# Reading an antibody interface on an HMA domain-containing protein

The surface this antibody covers has two parts. One is a helical stretch rich in acidic side chains, with a methionine near one end and a tyrosine near the other, and it lies mostly under the heavy chain. The other is a short segment bearing asparagine, histidine and phenylalanine, and it meets the light chain. Both belong to the target, an HMA domain-containing protein from Bacteroidota.

Target sequence: MKRAKLLIVFLLVTIAFSSNAQSKKLVKESFKVWGKCDMCQERIEDFSYEIEGVKFCRWNISTKIFNVKYDPKKTSTEKIQKAIASIGHDTELYSAKEEDYNNLHFCCKYERKK

Starting antibody Fv: VH: EVQLLESGGDLIQPGGSLRLSCAASGVTRGIRSLSWVRQAPGKGLEWVSIIFLGGSTDYADSVKGRFTISRDNSKNTLYLQMHSLRAEDTAVYYCARMLSLPYKYVWGKGTTVTVSS VL: DIVMTQSPSFLSASVGDRVTITCRASQGVVINLAWYQQKPGKAPKLLIQAASTLASGVPSRFSGSGSGTEFTLTISSLQPEDFATYYCQQDYDFPFTFGQGTKVEIK

In silico complex, binder last:
């Protein structure tokens, strides 16, 4: 009796994809960003999402605290704070240039960092 | 890319009510601030109202007390509830994102409201 | 409210002409001024933001200048597709008021 069934040894080419899940270690940081209103919240958050490496951010209108998660291979707290200051909002590490502050919408004229 | 589409424009009698909608698509982090801007036939542009992400609002004096702007973030939709409509409210109503940098400006195609007896 | 006044209200020009439109604000808006082009039956299209920053995809024949209360839109060489109504708008303080418009026609 001949067995005509070919056992397909190639059936076990399991794609053993070791998950190349990148364990991206995001840095969580919190710092004060000066601002005043809902318009400031949108400015700060929408601009911060354009910074390479920023994955999440939220600016709290009441506390003025900016919470950010970012890829430390692409950016840093210093780069994020400098960038936010460049659009007119004081941060803990950097003050906005007077010109950039003056260009803000009238309702966004927060009390500057001392 | 964000796209805006208005609807709900109609012919209505003076004193009537109407609700306009603006559906936003291509939105990745929810809709941000949006405005209503209107244009009466043969006339210029008039800013009507704005709502921000945080829910605060502002209105032109010509519509205060009669119009209410609102949003439904689960539907990415902006609304303009209009009451006590007058002939001078006859216009094309645009939904627009129109804040200075860092925002990108976007306008819808408009919806027409006609207030006539 | 900040009143925006455009000049002229109507402009008749030939293809190739240099066109200048002026916008005056009733109080200072720093550089918070935008210019729009609108063709009949269409939504407005942004040309210039922040007084002088050309919007993406807008031809370089368009330019903006000014600050404070006086602003200018210039079309260096008018083209047939530039027939439209032009609006300035301040985005410094609410309400975000528009100028009354300048209609540009070809001779």

All structures and binding outcomes here are computed predictions, and none comes from an experiment. Residues are numbered sequentially along each chain, not by an antibody scheme. Each step alters the working design, meaning the best so far, and is compared with it.

## Step 1. Heavy-chain positions 29 and 52

Two heavy-chain changes come together: R to N at position 29 in CDR-H1 and F to I at position 52 in CDR-H2. R29 rests against target Y49, while F52 covers target D38 and M39.

Predicted affinity decreases sharply, and the variant has no reliably modelled pose. Both replacements are smaller, so lost packing is a plausible cause, though neither can be blamed individually.

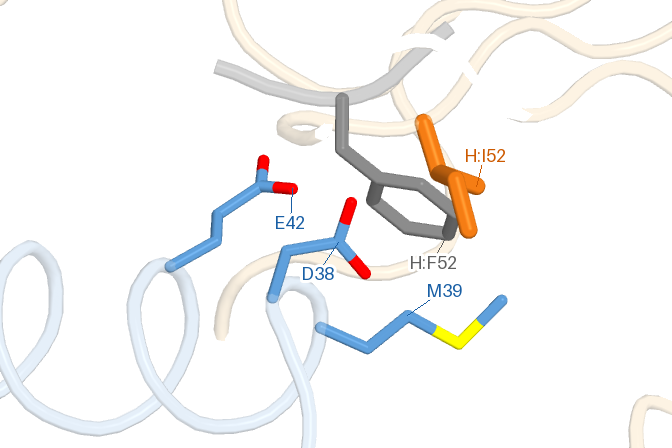
Heavy-chain F to I at position 52 beside target D38, M39 and E42, with the old side chain gray, the new one orange and target residues blue. Throughout, dashed lines are the polar contacts of just the one model drawn; only those that persist from model to model count as bonds in the text.

## Step 2. Heavy-chain position 102 and light-chain position 92

This step pairs heavy-chain P to R at position 102 in CDR-H3 with light-chain Y to F at position 92 in CDR-L3. P102 only grazes target R43 and F47. Y92 lies against target F106, and their backbones share a hydrogen bond.

The pair underperforms in silico, and its contacts are uncertain. Removing proline may loosen the loop, and phenylalanine lacks tyrosine's hydroxyl, but this step cannot separate the two effects.

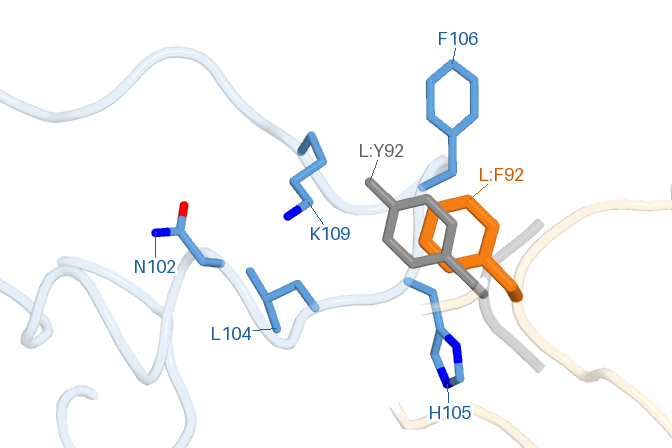
Light-chain Y to F at position 92, near target H105, F106 and K109.

## Step 3. Light-chain position 32

The change is light-chain N to D at position 32 in CDR-L1, where asparagine hydrogen-bonds to the backbone of target N103.

The variant is expected to be a much weaker binder, and no dependable pose emerges. Aspartate has nearly the same shape but cannot donate a side-chain hydrogen bond. It probably leaves a negative charge facing a backbone carbonyl.

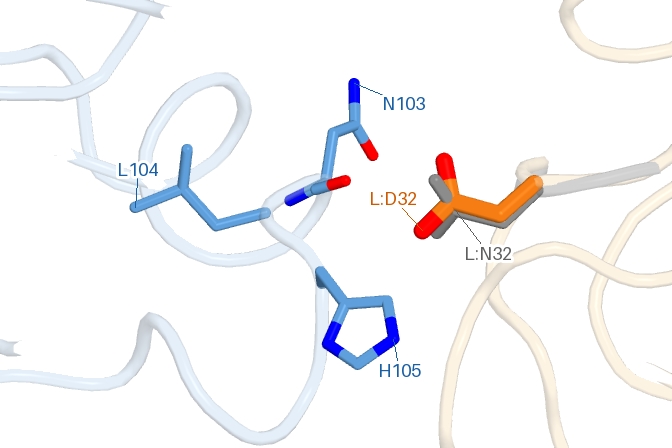
Light-chain N to D at position 32, overlaid on the earlier pose with target N103, L104 and H105.

## Step 4. Light-chain position 92

Light-chain Y to W at position 92 alters the ring that lies against target F106.

This is expected to hurt badly. The complex cannot be modelled with confidence, but the broader indole may fit poorly and disturb the backbone hydrogen bond. Aromatic residues are not automatically interchangeable.

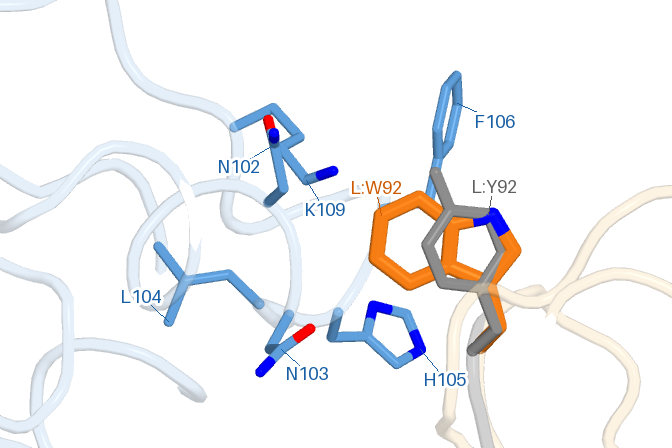
Light-chain Y to W at position 92, overlaid on the earlier pose near target H105, F106 and K109.

## Step 5. Heavy-chain position 33

Next comes heavy-chain S to A at position 33 in CDR-H1. The serine hydrogen-bonds to target E42 through both backbone and side chain.

By the score, the variant is far inferior, and its placement is unresolved. Alanine has no hydroxyl to offer the carboxylate, which suggests that the interface, as it stands here, depends on that bond.

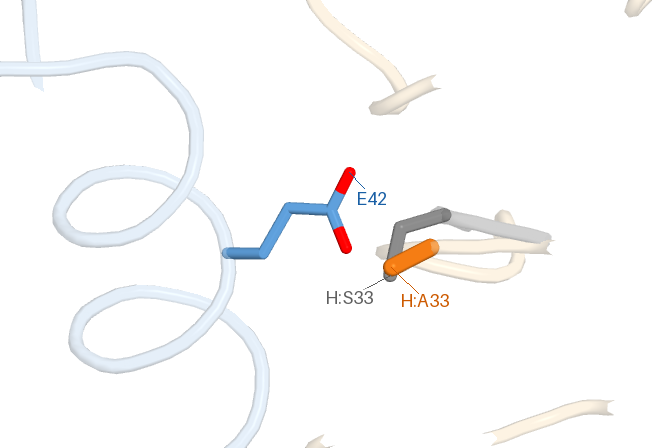
Heavy-chain S to A at position 33, overlaid on the earlier pose beside target E42.

## Step 6. Heavy-chain position 52

Heavy-chain F to Q at position 52 replaces the ring covering target D38 and M39 with a polar amide.

A large decrease in predicted affinity follows, with no trustworthy pose. Together with step 1, this suggests that the site needs a broad, flat face, a natural partner for methionine.

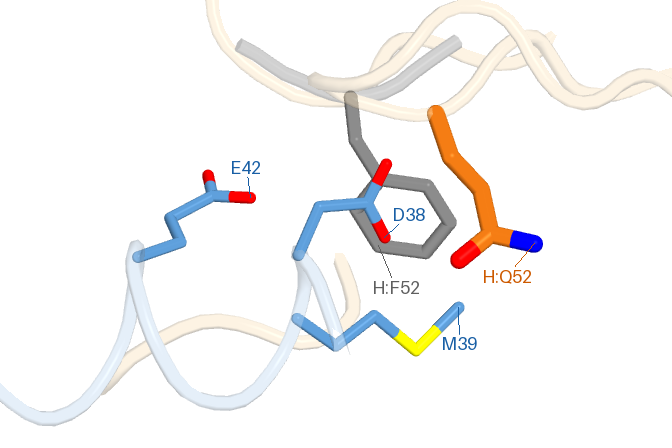
Heavy-chain F to Q at position 52, with target D38, M39 and E42.

## Step 7. Heavy-chain position 103 and light-chain position 91

Heavy-chain Y to F at position 103 in CDR-H3 accompanies light-chain D to G at position 91 in CDR-L3. Y103 lies along target E42, R43 and D46 and hydrogen-bonds to the backbone of the first two. D91 just brushes target H105.

The variant underperforms severely in silico, leaving no reliable contacts to inspect. The missing hydroxyl, a loop made more flexible by glycine, or both could be responsible.

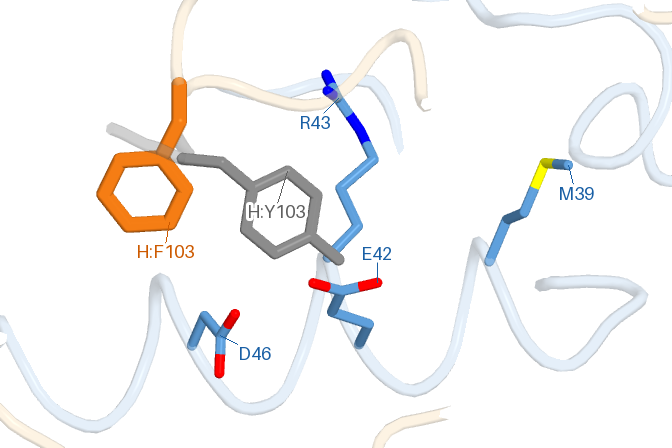
Heavy-chain Y to F at position 103, with target M39, E42, R43 and D46.

## Step 8. Heavy-chain positions 53, 97 and 103

The heavy-chain changes are L to I at position 53 in CDR-H2, with R to K at position 97 and Y to R at position 103 in CDR-H3. L53 touches target E42 and bonds to it through its own backbone, R97 forms a salt bridge with target D46, and Y103 lies along the helix.

Predicted affinity is about unchanged, and the changes are not kept. I53 contacts target D38, Q41 and E42, K97 pairs with target E42, and R103 finds no stable partner. Heavy-chain L99 now reaches target M39, and heavy-chain K104 forms a salt bridge with target E50. These gains may offset the lost tyrosine contacts.

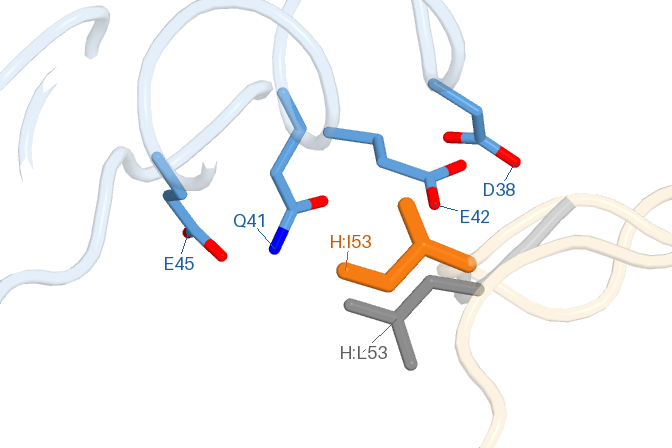
Heavy-chain L to I at position 53, with target D38, Q41, E42 and E45.

## Step 9. Heavy-chain position 56

Heavy-chain S to T at position 56 alters a CDR-H2 residue whose backbone and side chain both hydrogen-bond to target D38.

The variant is roughly level by the score and is set aside. T56 keeps the side-chain bond but loses the backbone one. Heavy-chain R29 and R97 gain salt bridges to target D46 and E42 respectively, and heavy-chain L53 meets target Q41. The retained hydroxyl probably explains the tolerance, while the added contacts bring no net benefit.

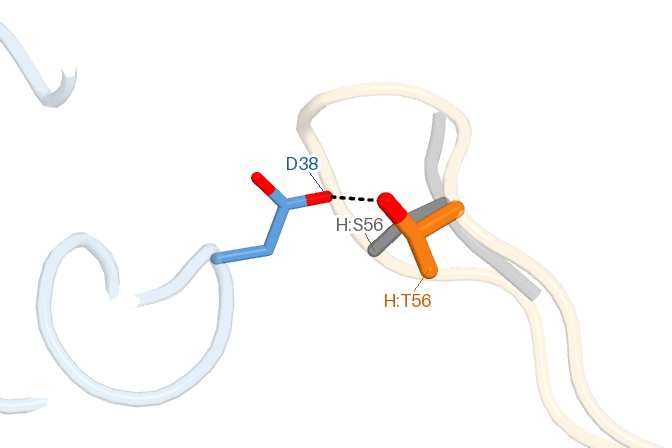
Heavy-chain S to T at position 56, beside target D38.

## Step 10. Light-chain position 92

Light-chain Y to F at position 92, against target F106, now appears alone.

It is expected to hurt, and the pose is uncertain. This change could therefore account for the result of step 2. The hydroxyl seems to matter, although tyrosine's starting contacts do not show why.

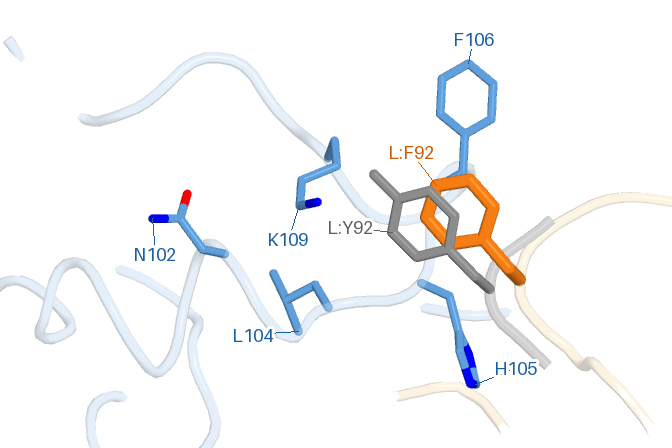
Light-chain Y to F at position 92, among target N102, L104, H105, F106 and K109.

## Step 11. Heavy-chain position 54

Heavy-chain G to V at position 54 adds a side chain in CDR-H2, where glycine skims target D38 and Q41.

Predicted affinity decreases. Valine makes the same marginal contacts, while heavy-chain L99 gains contact with target M39. A branched, nonpolar group may strain the loop while offering these polar neighbours little.

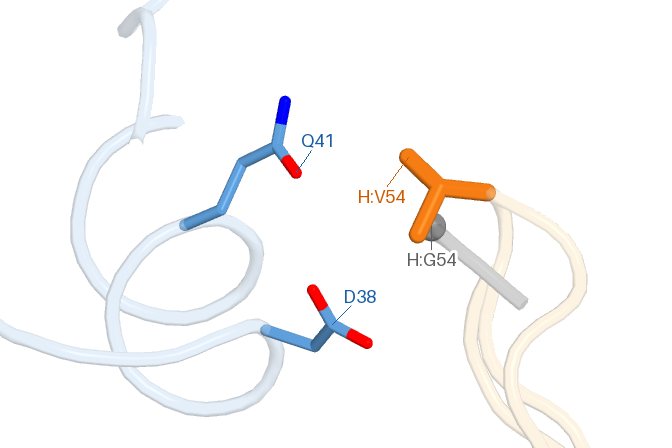
Heavy-chain G to V at position 54, with target D38 and Q41.

## Step 12. Heavy-chain position 100

The working design is still the starting antibody. It receives heavy-chain S to A at position 100, a CDR-H3 site with no persistent target contact.

The variant outperforms it in silico and becomes the working design. Alanine has no regular partner either, so contacts do not explain the gain. An effect on loop shape is possible.

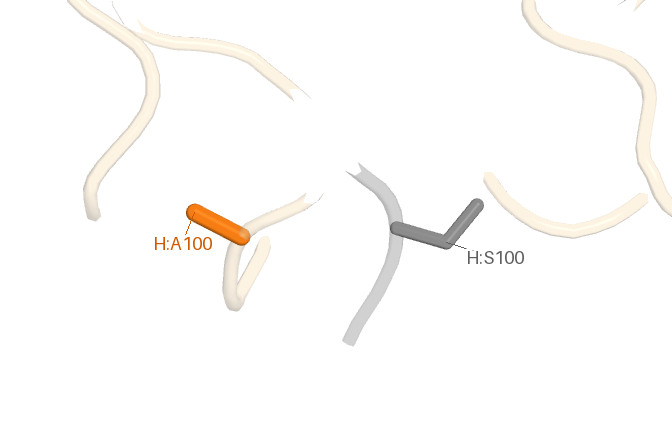
Heavy-chain S to A at position 100, with the old binder overlaid on the new pose and no target residue near enough to draw.

## Step 13. Light-chain position 30

Light-chain V to T at position 30 alters a CDR-L1 residue that sits against target N103.

Predicted affinity increases, and the change is carried forward. T30 only lightly touches target N102 and N103, so no new bond explains this. Threonine has valine's shape with a hydroxyl replacing a methyl, which may suit this polar edge.

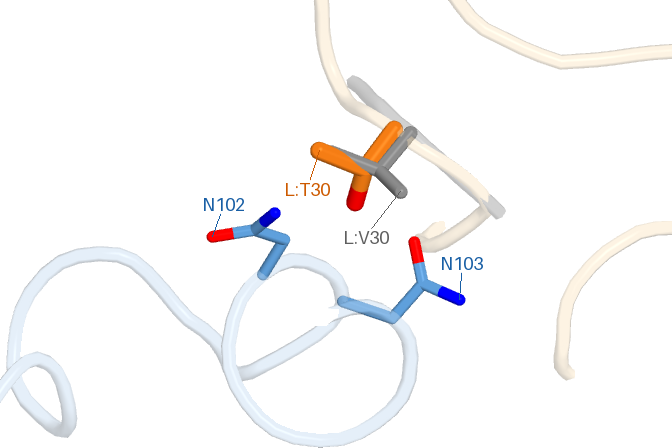
Light-chain V to T at position 30, with target N102 and N103.

## Step 14. Heavy-chain position 33 and light-chain position 93

Heavy-chain S to A at position 33 returns, alongside light-chain D to S at position 93 in CDR-L3. S33 bonds to target E42 through backbone and hydroxyl, and D93 leans on target F106.

The result is expected to be a stronger binder, and both changes join the working design. A33 retains the backbone bond, and S93 still contacts target F106. Removing a charge beside that ring may be favorable. The same alanine was very costly in step 5, so its effect appears to depend on context: the accompanying change, or those kept earlier, may make the hydroxyl dispensable.

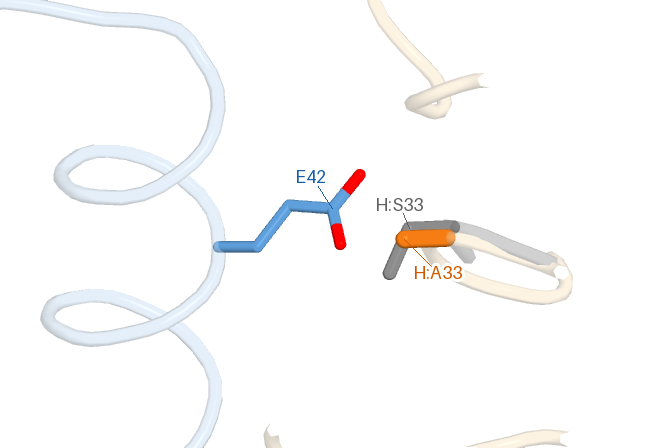
Heavy-chain S to A at position 33, beside target E42.

## Step 15. Heavy-chain positions 54 and 103, light-chain position 94

Heavy-chain G to S at position 54 and Y to M at position 103 come with light-chain F to L at position 94 in CDR-L3. In the working design, G54 grazes target D38 and E42, Y103 now hydrogen-bonds to target E50, and F94 contacts target M39.

The combination is superior by the score, and all three changes are kept. S54 hydrogen-bonds to target D38, M103 scarcely reaches target E50, and L94 has no lasting contact. Heavy-chain F52 also loses its packing against target E42. The new serine bond, which valine could not make in step 11, is a plausible source of the gain, but no variant isolates it.

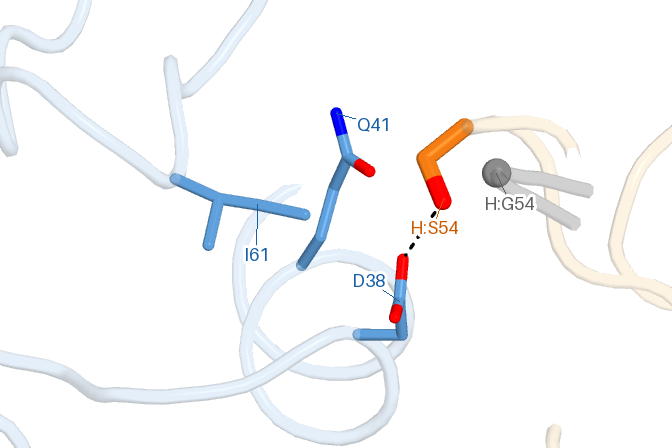
Heavy-chain G to S at position 54, with target D38, Q41 and I61.

## Step 16. Heavy-chain position 53 and light-chain position 30

Heavy-chain L to N at position 53 is paired with light-chain T to H at position 30. L53 sits loosely near target Q41, E42, E45 and R58, while T30 now rests on target N103.

The pair is expected to hurt and is dropped. N53 makes a backbone hydrogen bond to target E42. H30 contacts target N102 and N103, bonding to the former's backbone. Heavy-chain R32 trades packing against target E42 for a salt bridge with target D46, while heavy-chain R97 loses its salt bridge and heavy-chain L101 its backbone bond to that aspartate. These CDR-H3 losses may outweigh the local gains.

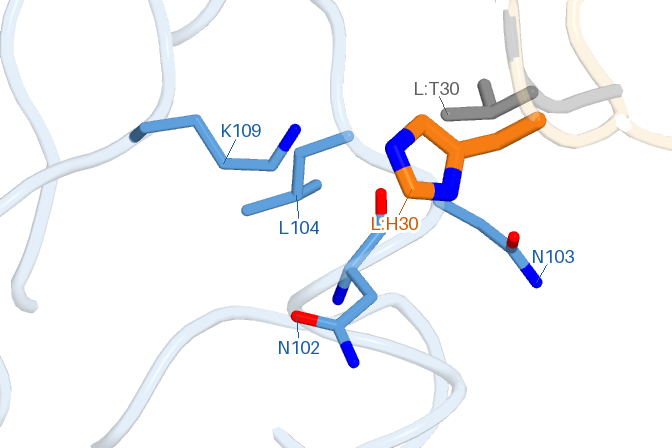
Light-chain T to H at position 30, with target N102, N103, L104 and K109.

## Step 17. Heavy-chain positions 53, 54 and 103

The heavy-chain changes are L to I at position 53, S to K at position 54 and M to A at position 103. L53 has only glancing contacts around target E42, S54 bonds to target D38, and M103 brushes target E50.

Predicted affinity decreases steeply, and no convincing pose is found. Lysine could in principle pair with aspartate, but it may be too long for this spot. Isoleucine was part of a neutral combination in step 8, though neither it nor the alanine can be cleared here.

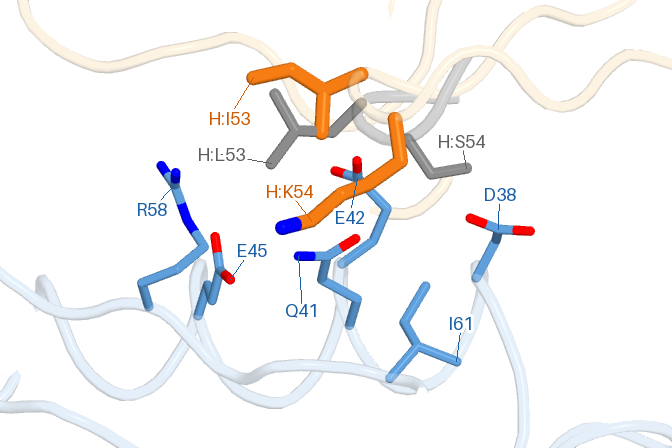
Heavy-chain S to K at position 54 and L to I at position 53, overlaid on the earlier pose near target D38, Q41, E42 and E45.

## Step 18. Heavy-chain position 103

Heavy-chain M to H at position 103 replaces a residue at the fringe of target E50.

The variant performs about equally in silico, so methionine stays. Histidine makes the same faint contact, suggesting that this side chain now contributes little directly.

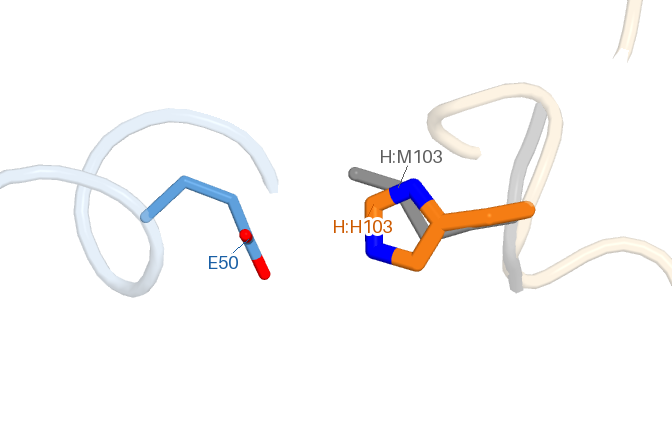
Heavy-chain M to H at position 103, beside target E50.

## The resulting design

The best design overall comes from step 15. It carries heavy-chain A33, S54, A100 and M103 with light-chain T30, S93 and L94. It is expected to be a much stronger binder than the start, and its interface is modelled with confidence.

Final sequence: VH: EVQLLESGGDLIQPGGSLRLSCAASGVTRGIRALSWVRQAPGKGLEWVSIIFLSGSTDYADSVKGRFTISRDNSKNTLYLQMHSLRAEDTAVYYCARMLALPMKYVWGKGTTVTVSS VL: DIVMTQSPSFLSASVGDRVTITCRASQGVTINLAWYQQKPGKAPKLLIQAASTLASGVPSRFSGSGSGTEFTLTISSLQPEDFATYYCQQDYSLPFTFGQGTKVEIK

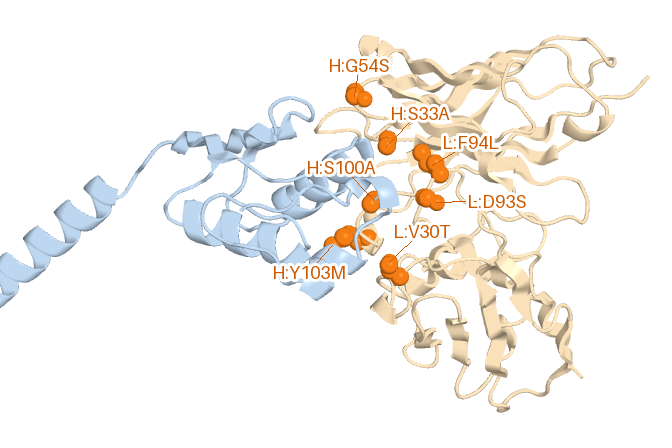
The whole final complex, with the target pale blue, the binder pale orange and side chains that differ from the start as orange spheres.

## What this target wants from a binder

Along the acidic helix, the predictions favor well-placed positive charges and hydrogen-bond donors. Heavy-chain R32 pairs with target E42 and E45, heavy-chain R97 with target D46, and heavy-chain K104 with target D46 and E50. Small hydroxyl side chains at heavy-chain positions 54 and 56 serve target D38, while the backbones of heavy-chain A33 and L101 bond to target E42 and D46 respectively.

Target M39 is best covered by nonpolar groups, here heavy-chain F52 and L99 and light-chain F96. At the helix's other end, heavy-chain R29 lies against target Y49.

On the second patch, the predictions favor light-chain N32, which bonds to target N103 and H105, and light-chain Y92, which engages target H105, F106 and K109. Small, uncharged polar residues at light-chain positions 30 and 93 complete this edge.

The modelled results argue against losing the ring at heavy-chain position 52, placing aspartate at light-chain position 32, or exchanging light-chain Y92 for another aromatic residue. Bulk at heavy-chain position 54 also looks unfavorable. Heavy-chain positions 33 and 103 appear to depend on their surroundings, so the predictions favor judging each change against the whole current interface.